Biochemist: The target is an MmcQ/YjbR family DNA-binding protein: MTVDDFRRIALSLEGAEEGSHMGAVDFRVGGRIFATLASAREGYGNLMLTPEQQRDFVEEAPDLFLAIKGGWGRMGATHIRLAAVQEDVLAGALRAAWKTGLEKSKRSGQAKTKKKKPLHG

The starting design is a 69-residue minibinder: MREIRRILRKLPPHDQDGMYIQFYDFALDGDLRGFRRMLRELASFIPEEVRRELDAAFARELERRRRAQ

This is the structural model for those sequences.
């Protein structure tokens, strides 16, 4: 798969939007970043997975998935090898990251009914 | 977020992406305790001076968000 394939599949997910940070392309759902192309020059797409999702992907396909070095990897940030991955595997992985981002945005959305304003208006 | 970007450029490029996302997520959640716990867990990966700068920048970001209410 290519960088363009990664981008196309990420943006096909419901509510997905393209953004950027620190000069890198990112992909967001409900304002939460679920994937980036910050490591594209090294042949990777980056996925913001939970540690549990990361473990499952890395154990199932260690030739495709590896934890990002440092503490970010321990928190679930994961490289996917673009040149080696097939479309169905990439789409499944992006959907997993997207689902995690969507869940985070729902928690924030649930909190937006805070009692900061008087209810008696 | 400009302040956080300047601080993060002191890290190796491959760490900048992950740290930006973590800072951003904790800021959206308003979770100071979670952010500080993360900095302690990353202590062996991030120089102490950079961790102090990130903590100060995060506290200022939370204050800005509180004022914007």
């Amino acid at each position: 798969m290519t960088v363009d394939d990664f981008r196309r599949i990420a943006l096909s997910l419901e509510g997905a939007e393209e953004g950027s940070h620190m000069g890198a392309v990112d992909f967001r759902v409900g304002g939460r970043i679920f994937a980036t192309l910050a490591s594209a020059r090294e042949g990777y797409g980056n996925l913001m997975l939970t540690p549990e999702q990361q473990r499952d992907f890395v154990e199932e396909a260690p030739d495709l998935f590896l934890a990002i070095k440092g503490g970010w990897g321990r928190m679930g940030a994961t490289h996917i090898r673009l040149a080696a991955v097939q479309e169905d595997v990439l789409a499944g992985a992006l959907r997993a990251a997207w689902k995690t981002g969507l869940e985070k945005s729902k928690r924030s959305g649930q909190a937006k009914t805070k009692k900061k304003k008087p209810l008696h208006g | 977020m400009r302040e956080i970007r300047r601080i993060l450029r002191k890290l190796p490029p491959h760490d900048q992406d992950g740290m930006y996302i973590q800072f951003y997520d904790f800021a959206l959640d308003g979770d100071l305790r979670g952010f500080r716990r993360m900095l302690r867990e990353l202590a062996s990966f991030i120089p102490e001076e950079v961790r102090r700068e990130l903590d100060a920048a995060f506290a200022r970001e939370l204050e800005r968000r509180r004022r914007a209410q």

How does it sit?

Structural biologist: Every verdict on binding here, like every structure, is computed rather than measured. The binder's second helix supplies most of the interface. Its Asp17 hydrogen-bonds to target His21, Thr36 and Asn46, while its Tyr20 and Ile21 lie against target His21 and Ile33. Farther along, its Asp25 and Asp29 form salt bridges with target Arg32. The first helix rests on target Met22, and the third helix and following loop reach the target's Gly71 to Met75 stretch.

Biochemist: Would R9V, D15M and D17M together count as affinity-maturing?

Structural biologist: No, they erode predicted affinity, and the candidate has no reliable placement. Methionines cannot reproduce the hydrogen bonds from binder Asp15 to target Trp72, or from binder Asp17 to its polar partners. That may matter, but binder Arg9, which lies against target Met22, changes too.

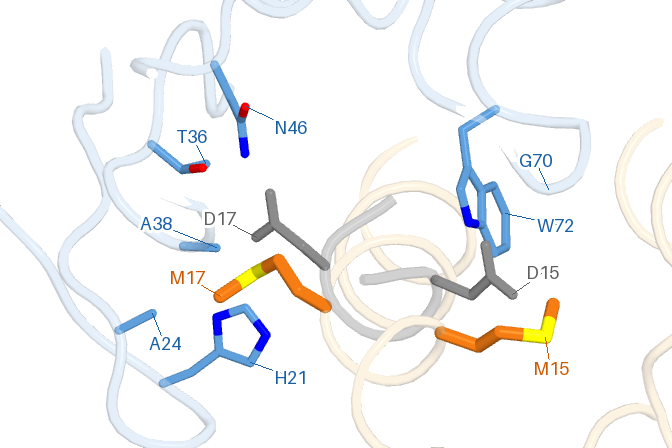
D17M and D15M near target His21, Thr36, Asn46 and Trp72, with old side chains gray, new ones orange and target residues blue. Here and below, any dashes link polar atoms that lie close in one sampled model; the text follows the consensus of the predictions, so the two can differ.

Biochemist: Is the R5M candidate an improvement over the baseline, our best design so far?

Structural biologist: No, it's predicted to be on par. Either side chain leans from the first helix onto target Met22. Binder Asp29 gains a hydrogen bond to target Ser108 without evident benefit, so the starting design stays.

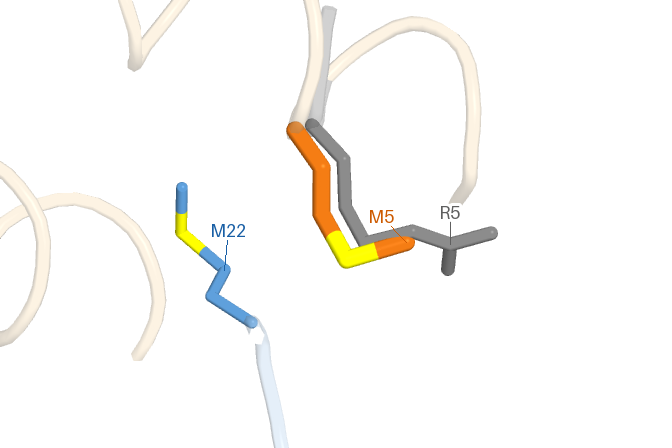
R5M beside target Met22.

Biochemist: Is the binder improved by G18V?

Structural biologist: It appears so in the predictions. Binder Gly18, in the second helix, only grazes target Trp72, whereas valine nestles against Trp72 and Ala77. A small hydrophobic side chain probably fills space that glycine leaves empty. G18V joins the baseline.

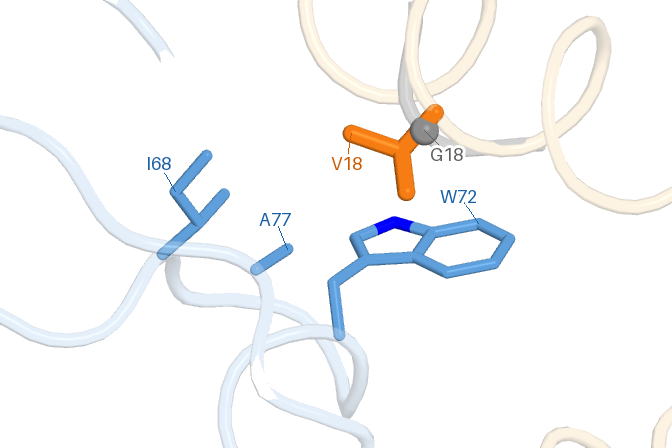
G18V with target Ile68, Trp72 and Ala77.

Biochemist: Would H14L be an affinity-maturing change?

Structural biologist: Yes, predicted affinity rises. This second-helix position trades histidine's contact with target Lys69 for leucine's with target Ile68, plausibly a better match between two nonpolar side chains. H14L is carried forward too.

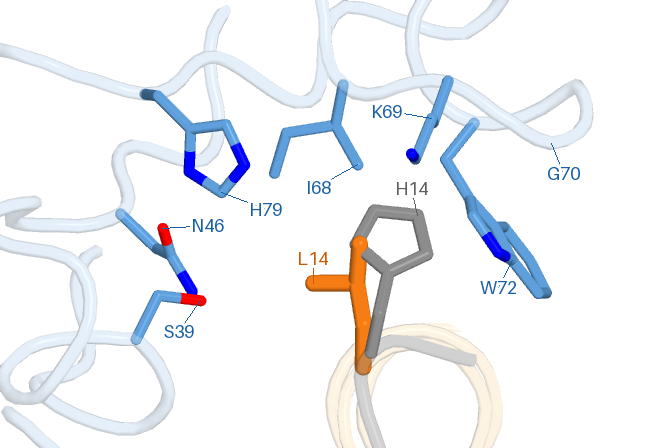
H14L near target Ile68, Lys69 and Trp72.

Biochemist: Does a candidate with M19W, L28Q and Q69W improve on that baseline?

Structural biologist: No, it's modelled as a large step backward. Binder position 19 still meets target Trp72. Binder Gln28 keeps leucine's contact with target Arg32 and adds hydrogen bonds to Gly31 and Ser108, while the binder's last residue loses a glancing touch on target Lys115. These contacts don't explain the drop.

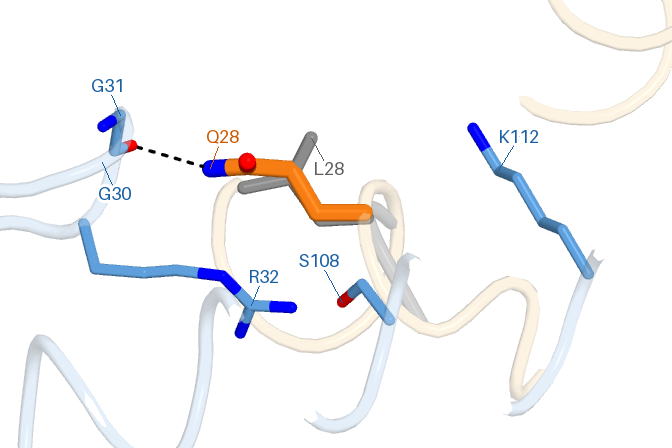
L28Q with target Gly31, Arg32 and Ser108.

Biochemist: Is the binder improved by V18T, M19L and Y20R?

Structural biologist: It appears not; predicted binding worsens sharply, with no dependable bound arrangement. In the baseline, binder Val18 and Met19 touch target Trp72, and binder Tyr20 covers target His21, Met22 and Ile33. Added polarity and charge may suit these surfaces poorly, though no change is isolated here.

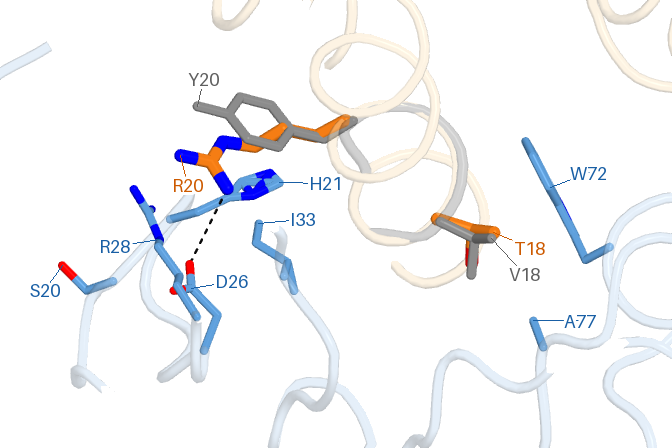
Y20R and V18T near target His21, Arg28, Ile33 and Trp72.

Biochemist: Would D25A mature affinity?

Structural biologist: No, it severely erodes computed affinity, and the binder's position becomes uncertain. Binder Asp25 forms salt bridges with target Arg32 and Lys104. Alanine has no charge to offer them, which suggests the carboxylate is an anchor.

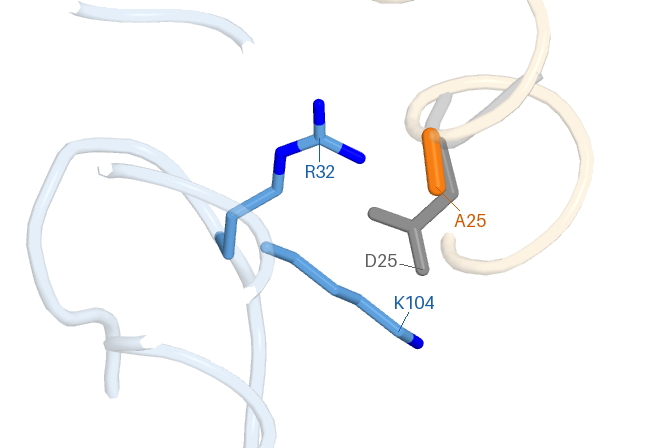
D25A laid onto the earlier design's pose, with target Arg32 and Lys104.

Biochemist: Is the candidate with D15P, I21P and M38H better than the baseline?

Structural biologist: No, it's predicted to be far worse and cannot be placed with confidence. The original residues hydrogen-bond to target Trp72, sit against target His21, Ile33 and Met48, and touch target Met75, respectively. Proline could distort the second helix, particularly midway at position 21, but the effects can't be separated.

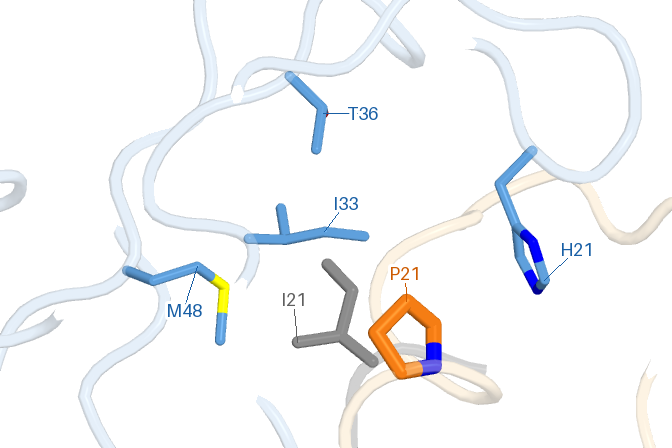
I21P with target His21, Ile33, Thr36 and Met48.

Biochemist: Do V18G, I21T and Y24Q improve the binder?

Structural biologist: Apparently not; modelled binding is much weaker. Binder Gly18 again just brushes target Trp72, and binder Thr21 keeps target Ile33 and Met48 but loses His21. Binder Gln24 preserves tyrosine's hydrogen bond to the target's Gly31 backbone. Reduced hydrophobic packing is a plausible cause.

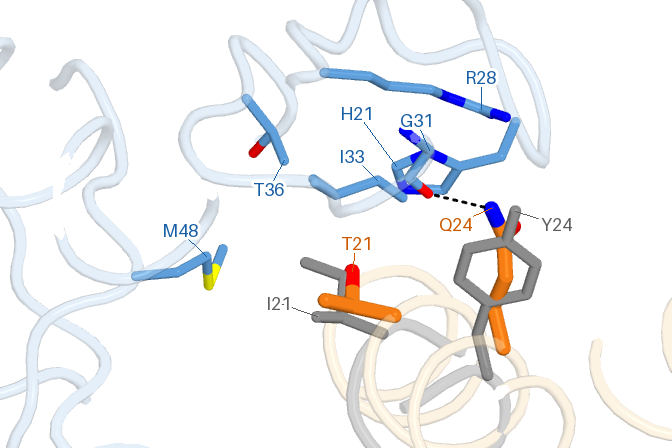
I21T and Y24Q near target His21, Gly31, Ile33 and Met48.

Biochemist: Would R5M be affinity-maturing on the present baseline?

Structural biologist: No, here it erodes predicted affinity. Arginine and methionine both contact target Met22, as before, so the contacts don't reveal why a previously neutral change now costs something.

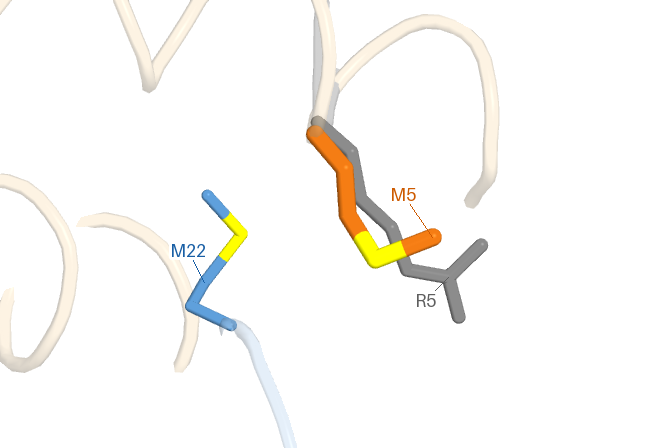
R5M next to target Met22.

Biochemist: Is the R5W candidate an improvement?

Structural biologist: No, it's computed to be on par. Tryptophan takes over arginine's contact with target Met22, while binder Tyr20 loses its own contact there. The aromatic ring seems to bring no net gain, and binder Arg5 stays.

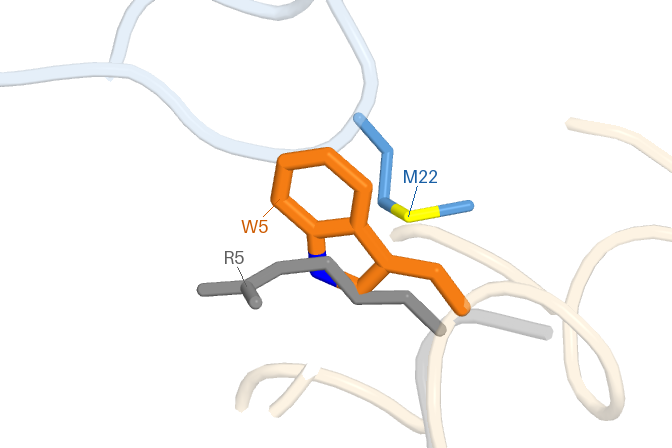
R5W beside target Met22.

Biochemist: Is the binder improved by R5E, L14M and L42D?

Structural biologist: It appears not; predicted binding hardly moves. The first two keep their respective contacts with target Met22 and Ile68. In the binder's loop, Asp42 gives up leucine's contact with target Trp72 and gains a salt bridge to Arg74, while binder Phe45 leaves target Gly70 and Gly71. Gains and losses may cancel, and the baseline stands.

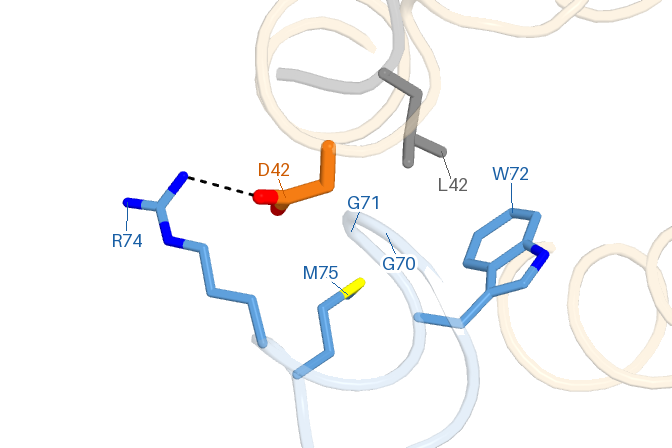
L42D with target Gly71, Trp72, Arg74 and Met75.

Biochemist: Would Y20R alone count as affinity-maturing?

Structural biologist: No, expected affinity falls steeply. Arginine retains tyrosine's contact with target His21 but loses Met22 and Ile33, and it brings positive charge close to target Arg28. Binder Asp17 also loses its hydrogen bond to target Asn46. Lost packing and repulsion probably both contribute.

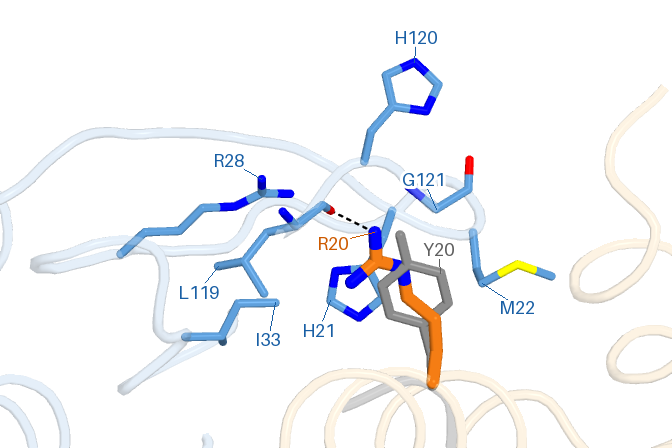
Y20R near target His21, Met22, Arg28 and Ile33.

Biochemist: Does the candidate with Q16A, M38V and Q69W improve on the baseline?

Structural biologist: No, it's a large predicted setback. The smaller binder Ala16 and Val38 still reach target Met22 and Met75, respectively, while binder Trp69 finds no steady partner. Binder Asp17 loses hydrogen bonds to target Thr36 and Asn46, suggesting a shifted fit, though the responsible change is unclear.

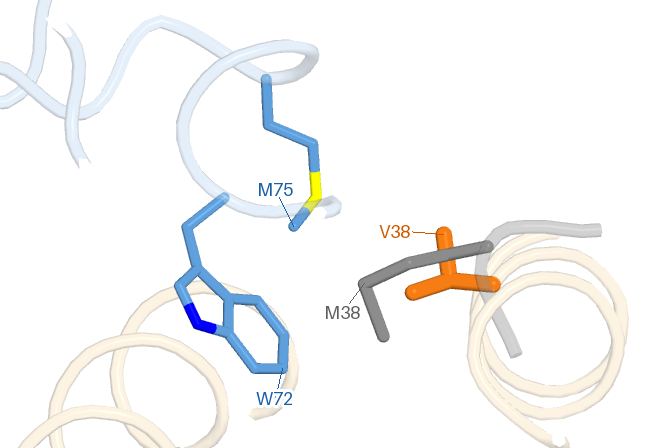
M38V with target Trp72 and Met75.

Biochemist: Is the binder improved by D29Q?

Structural biologist: It appears not; computed binding worsens greatly, and no convincing pose emerges. Binder Asp29 has a salt bridge to target Arg32 and a hydrogen bond to Ser108. Glutamine can hydrogen-bond but is neutral, so the missing charge is a likely cause.

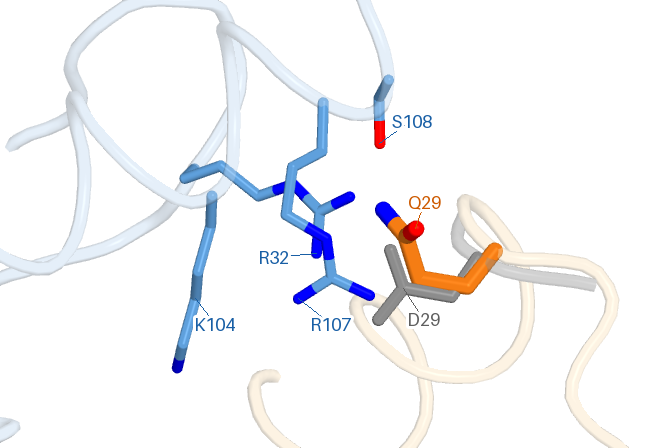
D29Q laid onto the earlier design's pose, with target Arg32, Lys104, Arg107 and Ser108.

Biochemist: Would D29S mature affinity?

Structural biologist: No, predicted affinity again drops a long way, with the placement unresolved. Neither a short nor a long neutral polar side chain substitutes for aspartate, strengthening the inference that target Arg32 needs a negative partner here.

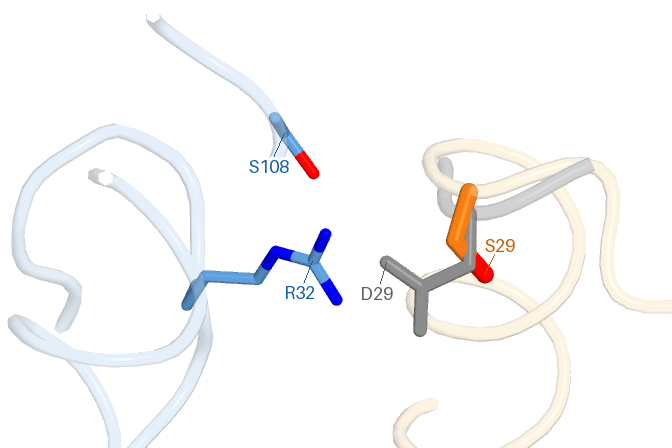
D29S laid onto the earlier design's pose, with target Arg32 and Ser108.

Biochemist: Is the candidate with D17N, Q22F and L42P an improvement over the baseline?

Structural biologist: Yes, a predicted improvement. Where binder Gln22 touches only target Trp72, phenylalanine also reaches Met48 and Met75, good company for an aromatic ring. Binder Asn17 hydrogen-bonds to target His21 but no longer to Thr36 or Asn46. Binder Pro42 keeps target Gly71 and Met75 while releasing Trp72, which binder Phe45 now meets, and binder Leu14 loses target Ile68. Better hydrophobic coverage may outweigh the losses, but credit belongs to the set, and all three are carried forward.

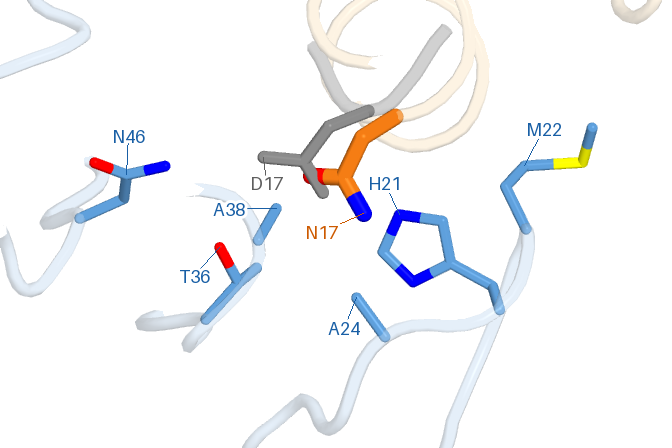
D17N with target His21, Thr36, Ala38 and Asn46.

Biochemist: Do Y20W, D25E and F45M improve this binder?

Structural biologist: It seems not; modelled binding is far weaker. Binder Trp20 keeps tyrosine's partners, and binder Glu25 keeps the salt bridges but loses a backbone hydrogen bond to target Arg32. Binder Met45 lets go of target Trp72, and binder Asp29 loses a salt bridge to target Arg107. The larger residues might displace the second helix, though the loop change could also matter.

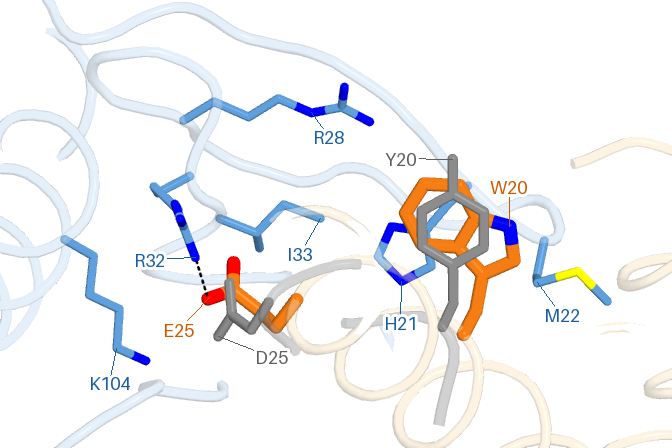
Y20W and D25E near target His21, Met22, Arg32, Ile33 and Lys104.

Biochemist: Would N17P, V18M and M38F be affinity-maturing?

Structural biologist: No, predicted affinity stays flat. Binder Pro17 loses asparagine's side-chain hydrogen bond to target His21 but keeps the backbone one. Binder Met18 reaches beyond target Trp72 to Met48 and Ala77, and binder Phe38 adds target Trp72, while binder Phe26 leaves target Met75. The extra packing may just offset the losses, so the baseline stays.

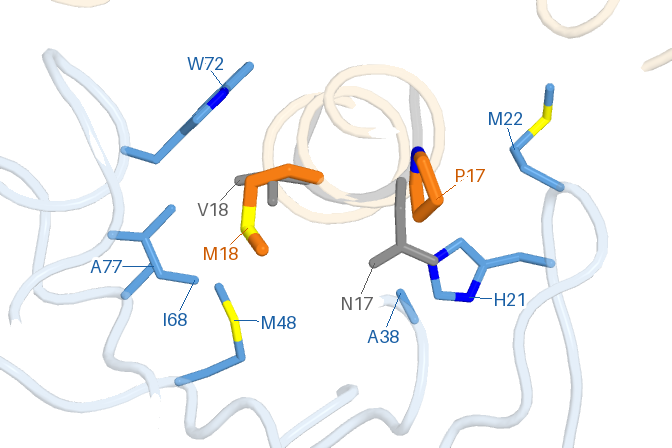
N17P and V18M with target His21, Ala38, Met48, Trp72 and Ala77.

Biochemist: Which design comes out best overall?

Structural biologist: The one carrying H14L, D17N, G18V, Q22F and L42P. It is predicted to bind far better than the start, with a confidently modelled interface: MREIRRILRKLPPLDQNVMYIFFYDFALDGDLRGFRRMLREPASFIPEEVRRELDAAFARELERRRRAQ

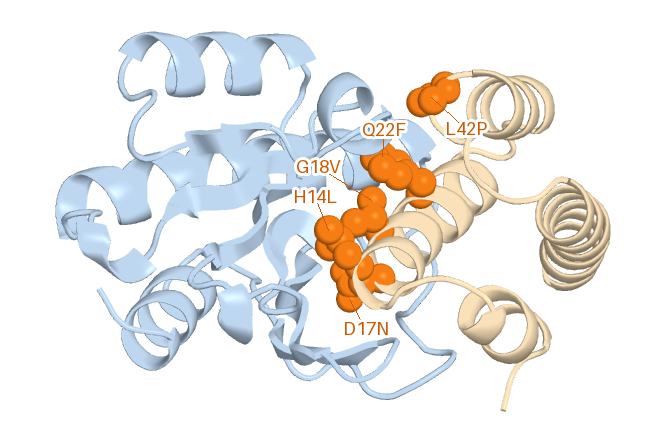
The whole final complex, with the target pale blue, the binder pale orange and side chains that differ from the start as orange spheres.

Biochemist: What does this target want from a binder?

Structural biologist: The predictions favor a second helix that combines acidic anchors with a hydrophobic face. Binder Asp25 and Asp29 pair with the target's basic patch of Arg32, Lys104 and Arg107, while binder Tyr20 and Ile21 cover target His21 and Ile33. Around target Trp72, Met48 and Met75, they favor nonpolar side chains: binder Val18 helps by itself, and Phe22 helps as part of a set with Asn17 and Pro42. Binder Leu14 also helps when introduced, although its contact doesn't persist. Binder position 17 keeps a hydrogen bond to target His21 but need not be charged, and no replacement tried at position 5 brings a gain.

Above all, the predictions argue against neutralizing binder positions 25 or 29, or putting arginine at 20, near target Arg28. More tentatively, since these changes come in groups, they disfavor proline or threonine at binder position 21 and enlarging positions 20 and 25 together.